Mutating a minibinder against a DUF541 domain-containing protein

A glutamate sits on an exposed strand of the target, a DUF541 domain-containing protein from Eisenbacteria bacterium, offering a negative charge beside a backbone open to pairing. Nothing here is measured in a lab: the structures and the effect assigned to each mutation are all computed.

Target sequence: MKKMILPLAALCVGNLLLSGSGCPLIPSIEEKTVELAVGSSLTLEFHAEGTENVLGGTDSFELDDEIDLAQVVEDAGVDISDVHDIAFVGLAYRVTNPDPNPNRRIEQVDISIARNGGANLEIVSGFEDGAGSAYDFRTLDLSGADADAAVDMINGMLDDLLLEAQGGTPQAPLAGSSTWSGVSSPTGENTNFDWEIRLDISIVGEVTLDLPE

Starting binder, 64 residues: MKFRFDLNKEDGLKHLYGFVKVKDDDGDEYYYKLPKSLTFPDSISPREIKRKLLKYIIELIESQ

Predicted structure:
């Protein structure tokens, strides 16, 4: 009764509870609000170069320098005080400046993220892809040994970012870093490519719609 | 029942993807996709976004 009936009834737009008063041609929406989810992201950039088979690197970030949260939501018509959720959505990656060898691969790639002063948490483990051509962002599976803890840490940083944007004081600095390692092939040749990860977030707030009277 | 819109910015455009959010008796939330997305230039004002969303919702209701 509950779930199967409710979803079917909810797909009928005529079941939207429009409380009519005033203008007879435009029903008054009782709440006059919608949820608006706004996406934002931060990009961490890496360079892979050298003749060693095992390569890696680190990039640092400060969330409040990378994401102007108030501006992001204001551009979408959301008041920062009406934001009630901010959350990590996922990771993506791409090769931006490919290796000269079109057959270049990077394998056994591990990615870790740390909040400054905190543990380095492995969020992605053991992925592989081509590095001999550029491509658009591809989704990363959160396969790392510390993936759940890393997501919790990222969400804690995002909660503090929202607190700061709403005029509060963060409990800790909004700085962090990401470290990667991987194995390049073919062996015995110089590796030279750029790649990046994109950390995606969602910000959800309430928006009041203007109704003509 | 509540409308939800996901706004994505891409290549100088704002894309809005609409859903109806339904909460069942157990408190579980379900999202049902609306038939069309809206696309705007990135320069669109927040007030105009709200006006277009309202118009879209009214058109959906009237199309029943």
């Amino acid at each position: 009764m509950k779930k199967m009936i409710l979803p079917l009834a909810a797909l009928c737009v005529g079941n939207l509870l429009l409380s009519g008063s005033g203008c007879p041609l435009i029903p008054s929406i009782e709440e006059k609000t919608v949820e608006l989810a706004v996406g934002s992201s931060l990009t961490l950039e890496f360079h892979a170069e050298g003749t060693e088979n095992v390569l890696g690197g680190t990039d640092s970030f400060e969330l409040d320098d990378e994401i102007d949260l108030a501006q992001v939501v204001e551009d979408a018509g959301v008041d920062i005080s009406d934001v009630h959720d901010i959350a990590f959505v996922g990771l993506a990656y791409r090769v931006t400046n490919p290796d000269p060898n079109p057959n270049r691969r990077i394998e056994q790639v591990d990615i870790s993220i740390a909040r400054n002063g905190g543990a380095n948490l492995e969020i992605v483990s053991g992925f592989e892809d081509g590095a001999g051509s550029a491509y658009d962002f591809r989704t990363l599976d959160l396969s790392g040994a510390d993936a759940d803890a890393a997501v919790d840490m990222i969400n804690g940083m995002l909660d503090d970012l929202l607190l700061e944007a709403q005029g509060g004081t963060p409990q800790a600095p909004l700085a962090g870093s990401s470290t990667w390692s991987g194995v390049s092939s073919p062996t015995g040749e110089n590796t030279n490519f750029d790649w990046e990860i994109r950390l995606d977030i969602s910000i959800v707030g309430e928006v009041t719609l203007d109704l003509p009277e | 029942m509540k409308f939800r819109f996901d706004l994505n910015k891409e290549d100088g455009l704002k894309h809005l993807y609409g859903f109806v959010k339904v909460k069942d008796d157990d408190g579980d939330e379900y999202y049902y996709k609306l038939p069309k997305s809206l696309t705007f230039p990135d320069s669109i004002s927040p007030r105009e976004i709200k006006r277009k969303l309202l118009k879209y919702i009214i058109e959906l209701i009237e199309s029943q």

That glutamate is E35. The binder's first strand pairs with the target backbone at E35, A37 and G39, while its helix lies against the target's D75 to G77, V207 and L211. Each round mutates the template, meaning the best design so far, and is compared with it.

Round 1 makes L16R+L54F. Binder L16, on the second strand, grazes target L36, and binder L54, on the helix, rests against target L211. The modelled interface deteriorates sharply, and the variant cannot be placed with confidence. A charge in a hydrophobic spot or a crowding ring could be responsible, but the pair does not separate the two.

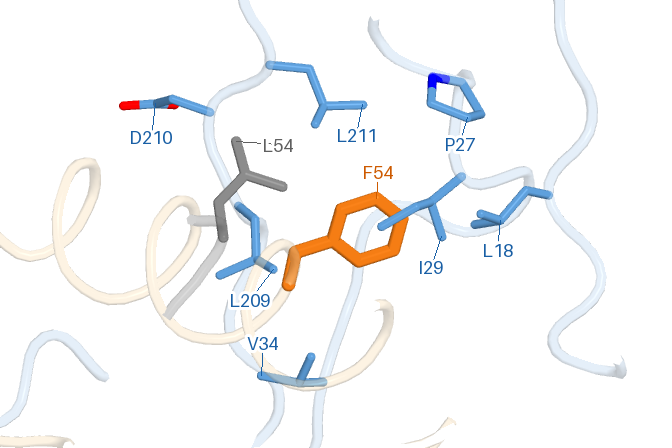
L54F overlaid on the template's pose near target L209, D210 and L211, with the old side chain gray, the new one orange and target residues blue. Here and below, any dashes link polar atoms that lie close in one sampled model; the description keeps to bonds found in a majority of the models.

Round 2 tries K9F+D25T, in the binder's first strand and a loop. Neither original residue holds a steady contact with the target. The pair is expected to hurt. The new residues make no steady contact either, although the pose shifts and binder F3 reaches target I26. The contacts do not explain the loss.

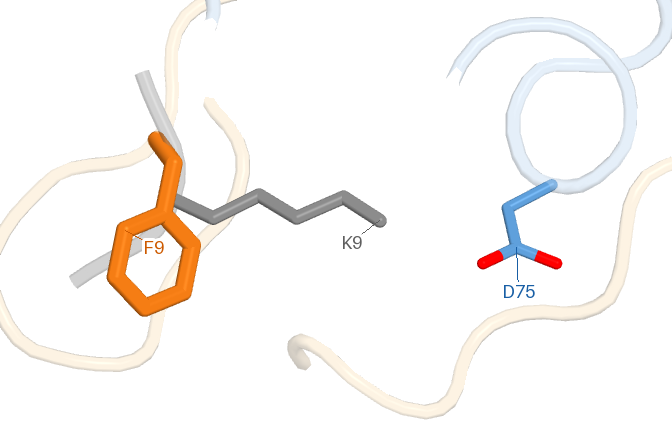
K9F shown with target D75.

Round 3 is K2L. Binder K2, early in the first strand, forms salt bridges with target E31 and E206, hydrogen bonds to T33 and lies along V34 and E35. The mutation is predicted to weaken binding. In a shifted pose, leucine keeps the contacts with V34 and E35 but none of the polar ones. This acidic corner probably needs lysine's charged tip as well as its hydrocarbon stem.

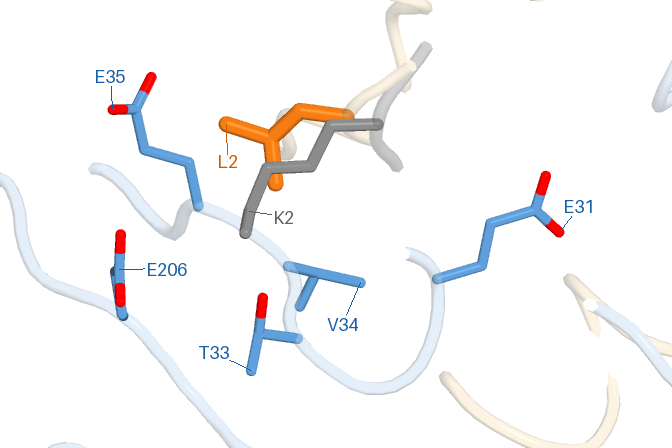
K2L among target E31, T33, V34, E35 and E206.

Round 4 turns to R4N. Binder R4, on the same strand, lies against target E35 and forms a salt bridge with it. The change is computed to be strongly unfavorable, leaving no reliable pose. Asparagine is short, neutral and a poor strand former, so the cause could be lost coverage, lost charge or a less stable strand.

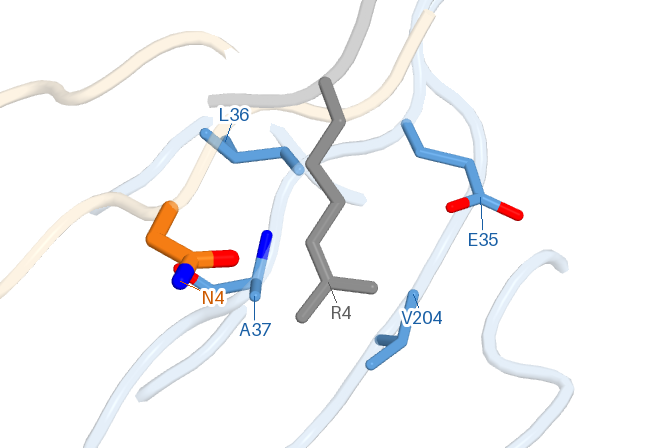
R4N overlaid on the template's pose, with target E35, L36, A37 and V204.

Round 5 combines F3H+K9M. Binder F3 presses against target V34 and shares a backbone hydrogen bond with E35, while binder K9 has no lasting contact. The pair is expected to hurt badly. The pose moves, yet histidine keeps both contacts and adds hydrogen bonds to target E31, and methionine finds no steady partner. A more polar ring may suit V34 poorly, though neither mutation is isolated. Extra hydrogen bonds need not make a better design.

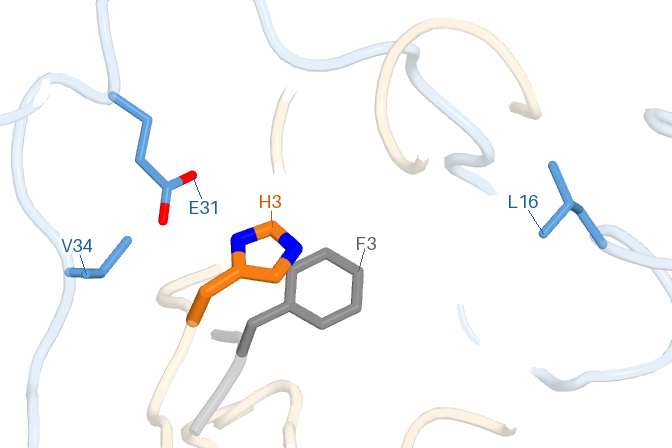
F3H with target L16, E31 and V34.

Round 6 brings K21L+Q64K. Binder K21, on the second strand, forms another salt bridge with target E35, and the terminal Q64 has no steady partner. The modelled interface deteriorates. Neither new residue holds a contact, and binder K2 loses its hydrogen bond to target T33 as the pose shifts. The missing salt bridge is a tempting explanation, but a double mutation cannot establish it.

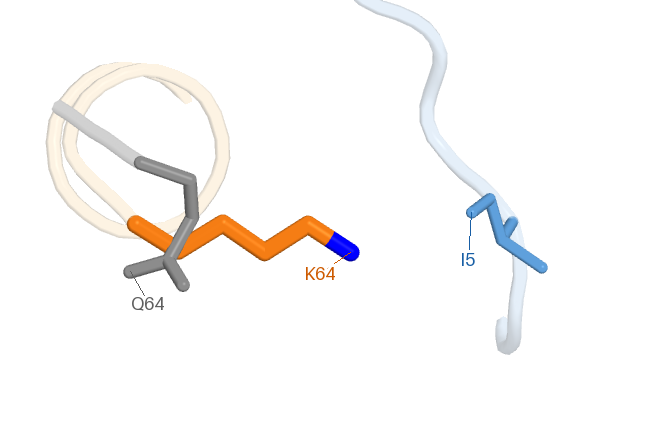
Q64K near target I5, with the old binder overlaid on the new pose.

Round 7 makes K21E alone, reversing the charge that pairs with target E35. The predicted effect is neutral. The new glutamate sits close to E35, where repulsion would be expected, but the pose adjusts. Binder K2 gives up its contacts with target T33 and V34 and bridges to E35, binder F3 meets target I26, and binder Y31 forms a backbone hydrogen bond with target M4. These gains may offset the cost. With no net benefit, the template keeps K21.

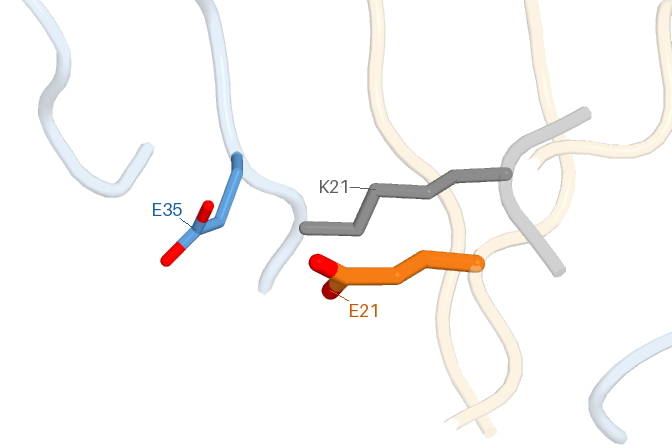
K21E beside target E35.

Round 8 tests R4F, replacing the binder arginine that covers target E35 and pairs with its charge. The modelled interface is about as good as before, and R4 stays. In a shifted pose, the ring lies across target E35 and A37. This salt bridge is therefore replaceable in the model. Set beside R4N, the result suggests that position 4 needs a large, strand-compatible side chain more than a charge.

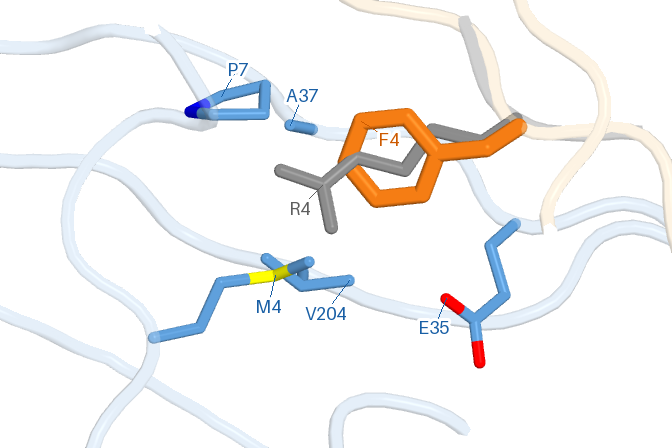
R4F with target E35, A37 and V204, the old binder overlaid on the new pose.

Round 9 is K21Y, again removing the binder lysine that bridges to target E35. It is predicted to weaken binding. Tyrosine finds no steady contact, the pose shifts, and binder K2 loses its hydrogen bond to target T33. Since glutamate is tolerated here, losing the positive charge cannot be the whole reason. Tyrosine, like leucine, may simply fail to bring the compensating contacts seen with glutamate.

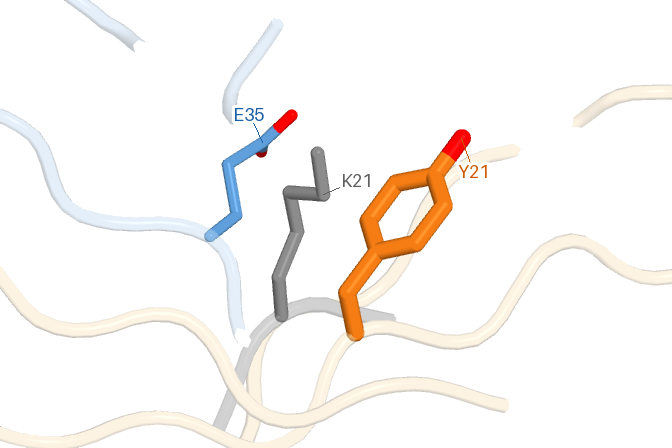
K21Y beside target E35.

Round 10 moves to the helix with I49N. Binder I49 rests on target A76. The mutation is computed to be highly unfavorable, and no dependable pose emerges. Alanine's methyl group offers no hydrogen bond to an amide, so this spot likely needs a hydrophobic partner. Isoleucine may also support the binder's own core.

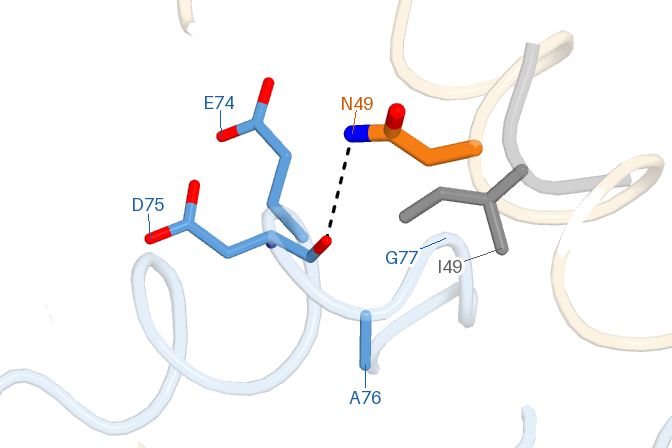
I49N with target E74, D75, A76 and G77.

Round 11 pairs R4D+P46R. Binder R4 bridges to target E35, and binder P46, at the start of the helix, sits against target D75 and G77. The modelled interface deteriorates severely, with no convincing placement. Aspartate would put a short acidic group beside E35, and arginine would replace a compact ring with a long chain. Either could be the cause.

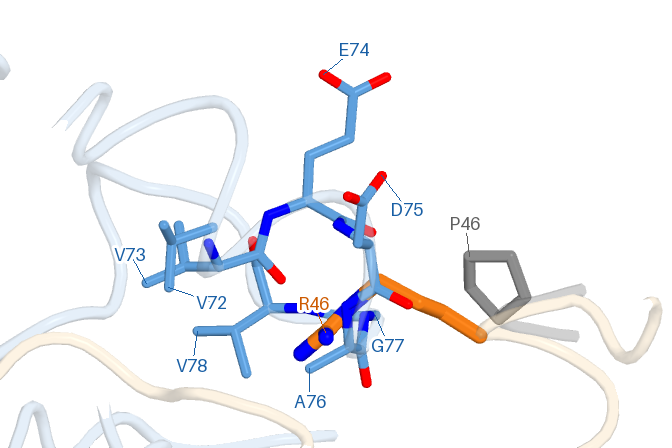
P46R overlaid on the template's pose, with target D75, A76 and G77.

Round 12 makes R4V+K21E, changing both binder residues that form salt bridges with target E35. The pair is predicted to weaken binding greatly. Valine still touches E35, and the new glutamate lies near that like charge. The pose shifts, and binder K2 loses its contacts with target T33, V34 and E206. Since K21E alone is neutral, adding R4V makes the difference. Valine may be too small, or the charge reversal may be tolerable only while R4 remains.

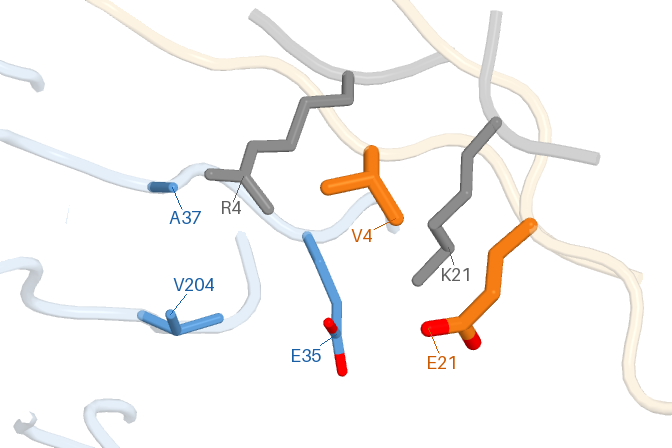
R4V+K21E with target E35, A37 and V204.

Round 13 tries R4Q+K21Q at the same two binder partners of target E35. This is expected to hurt a great deal, and the binder has no well-defined pose. Glutamine can hydrogen bond but cannot balance a charge. A plausible reading is that E35 can spare one positive partner but not both, although neither glutamine is tested alone.

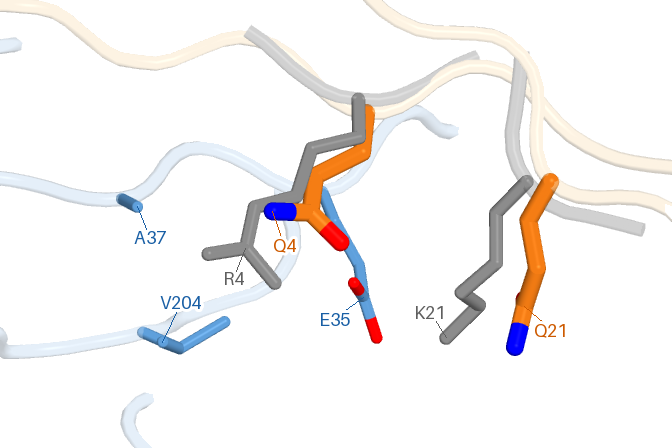
R4Q+K21Q overlaid on the template's pose, with target E35, A37 and V204.

Round 14 is L54A, trimming the binder helix residue that rests against target L211. The modelled interface improves greatly, and this variant becomes the template. Alanine only brushes target L209, D210 and L211, but the pose shifts. Binder L53 now meets target L209, I58 meets L211 and I61 meets I29, while binder K2 comes away from E35. Leucine probably held the helix off the surface, and a small, helix-friendly residue lets its neighbors settle in. That would also fit round 1, which included a larger residue here.

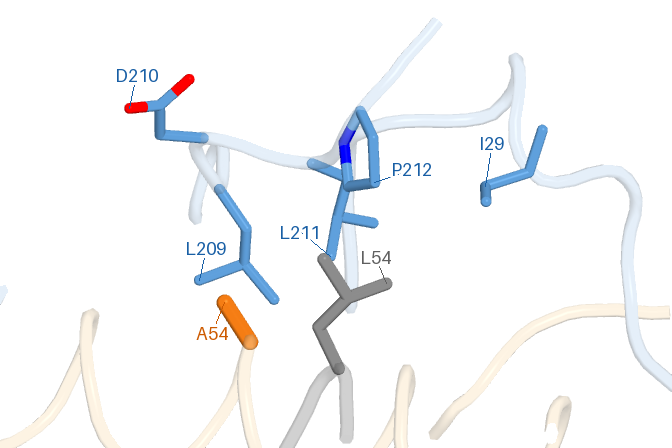
L54A with target I29, L209, D210, L211 and P212.

Round 15 adds I57Y to the template carrying L54A. Binder I57, one helical turn further on, lightly touches target V34 and L209. The mutation is computed to be unfavorable. Tyrosine reaches target K32, V34, L209 and L211, but the pose moves, binder M1 leaves target P27, and binder K2 loses T33 and V34. The ring seems to gain its contacts at the expense of the first strand.

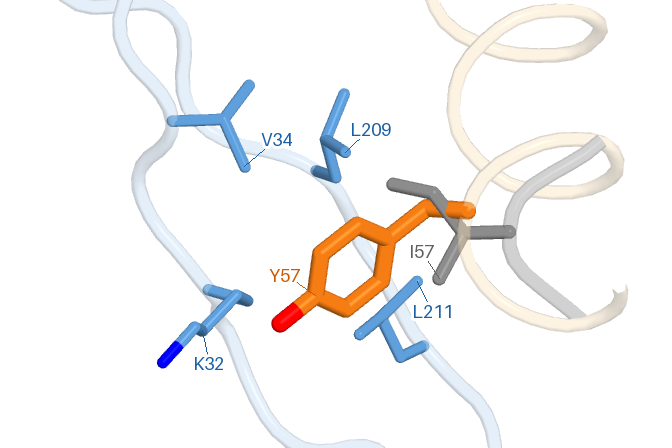
I57Y among target K32, V34, L209 and L211.

Round 16 combines F5L+I49P. Binder F5 lies against target V34 and makes backbone hydrogen bonds with E35 and A37, while binder I49 contacts target A76. The pair is expected to hurt severely, and no trustworthy pose results. Proline inside a helix removes a backbone hydrogen bond, and position 49 has already proved sensitive. It is the likelier cause, but the smaller side chain at position 5 may contribute.

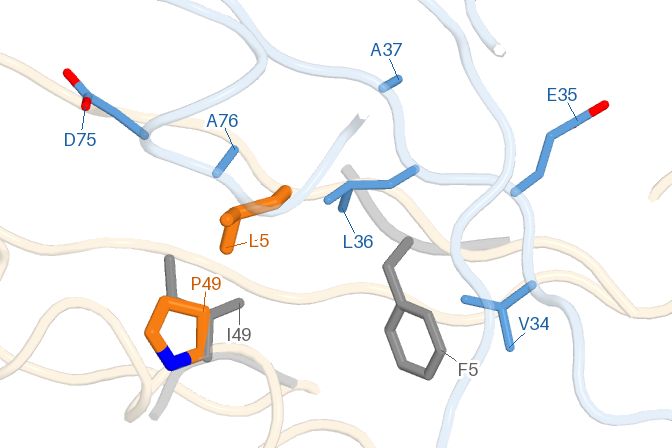
F5L+I49P overlaid on the template's pose, with target V34, E35, A37 and A76.

Round 17 makes K14Y+Y32F. Binder K14, on the second strand, grazes target D75, and binder Y32, on the third, grazes target A10. The pair is predicted to strengthen binding and is carried forward. Y14 still only brushes D75, while F32 settles against target V13. The pose shifts, parting binder M1 from target P27 and binder I61 from target I29. Dropping the hydroxyl may suit the hydrophobic face of the target helix, but neither mutation can be credited alone.

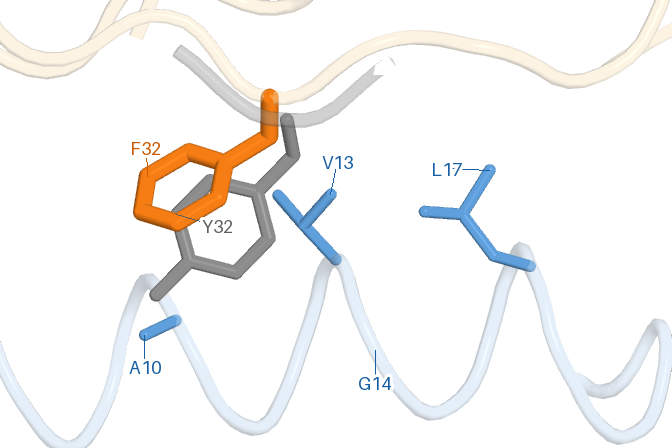
Y32F with target A10, V13, G14 and L17.

The best design carries K14Y+Y32F+L54A. Its interface is predicted with confidence and is computed to be far more favorable than the starting one.

Final binder: MKFRFDLNKEDGLYHLYGFVKVKDDDGDEYYFKLPKSLTFPDSISPREIKRKLAKYIIELIESQ

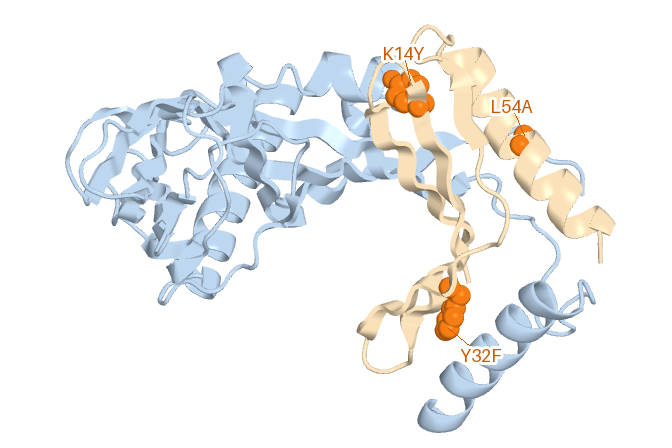
The final complex, with the target pale blue, the binder pale orange and the side chains that differ from the start as orange spheres.

The predictions favor a binder that pairs with the target's strand through the backbones of binder F3, F5 and L7, with the two rings covering target V34. Binder position 2 does best as lysine, reaching target T33 and E206. Position 4 calls for a large side chain over target E35, arginine or phenylalanine, and E35 appears to need at least one positive partner from positions 4 and 21.

Elsewhere the modelled interface is mostly hydrophobic. Binder I49 covers target A76, and a small residue at position 54 appears to let binder L53, I57 and I58 lie against target L209, L211 and P212. Binder V20, V22, Y30 and F32 meet the target helix bearing L6, A9 and V13. The predictions argue against short side chains at position 4, tyrosine at 21, asparagine or proline at 49, and added bulk at 54 or 57, even where it brings more local contact.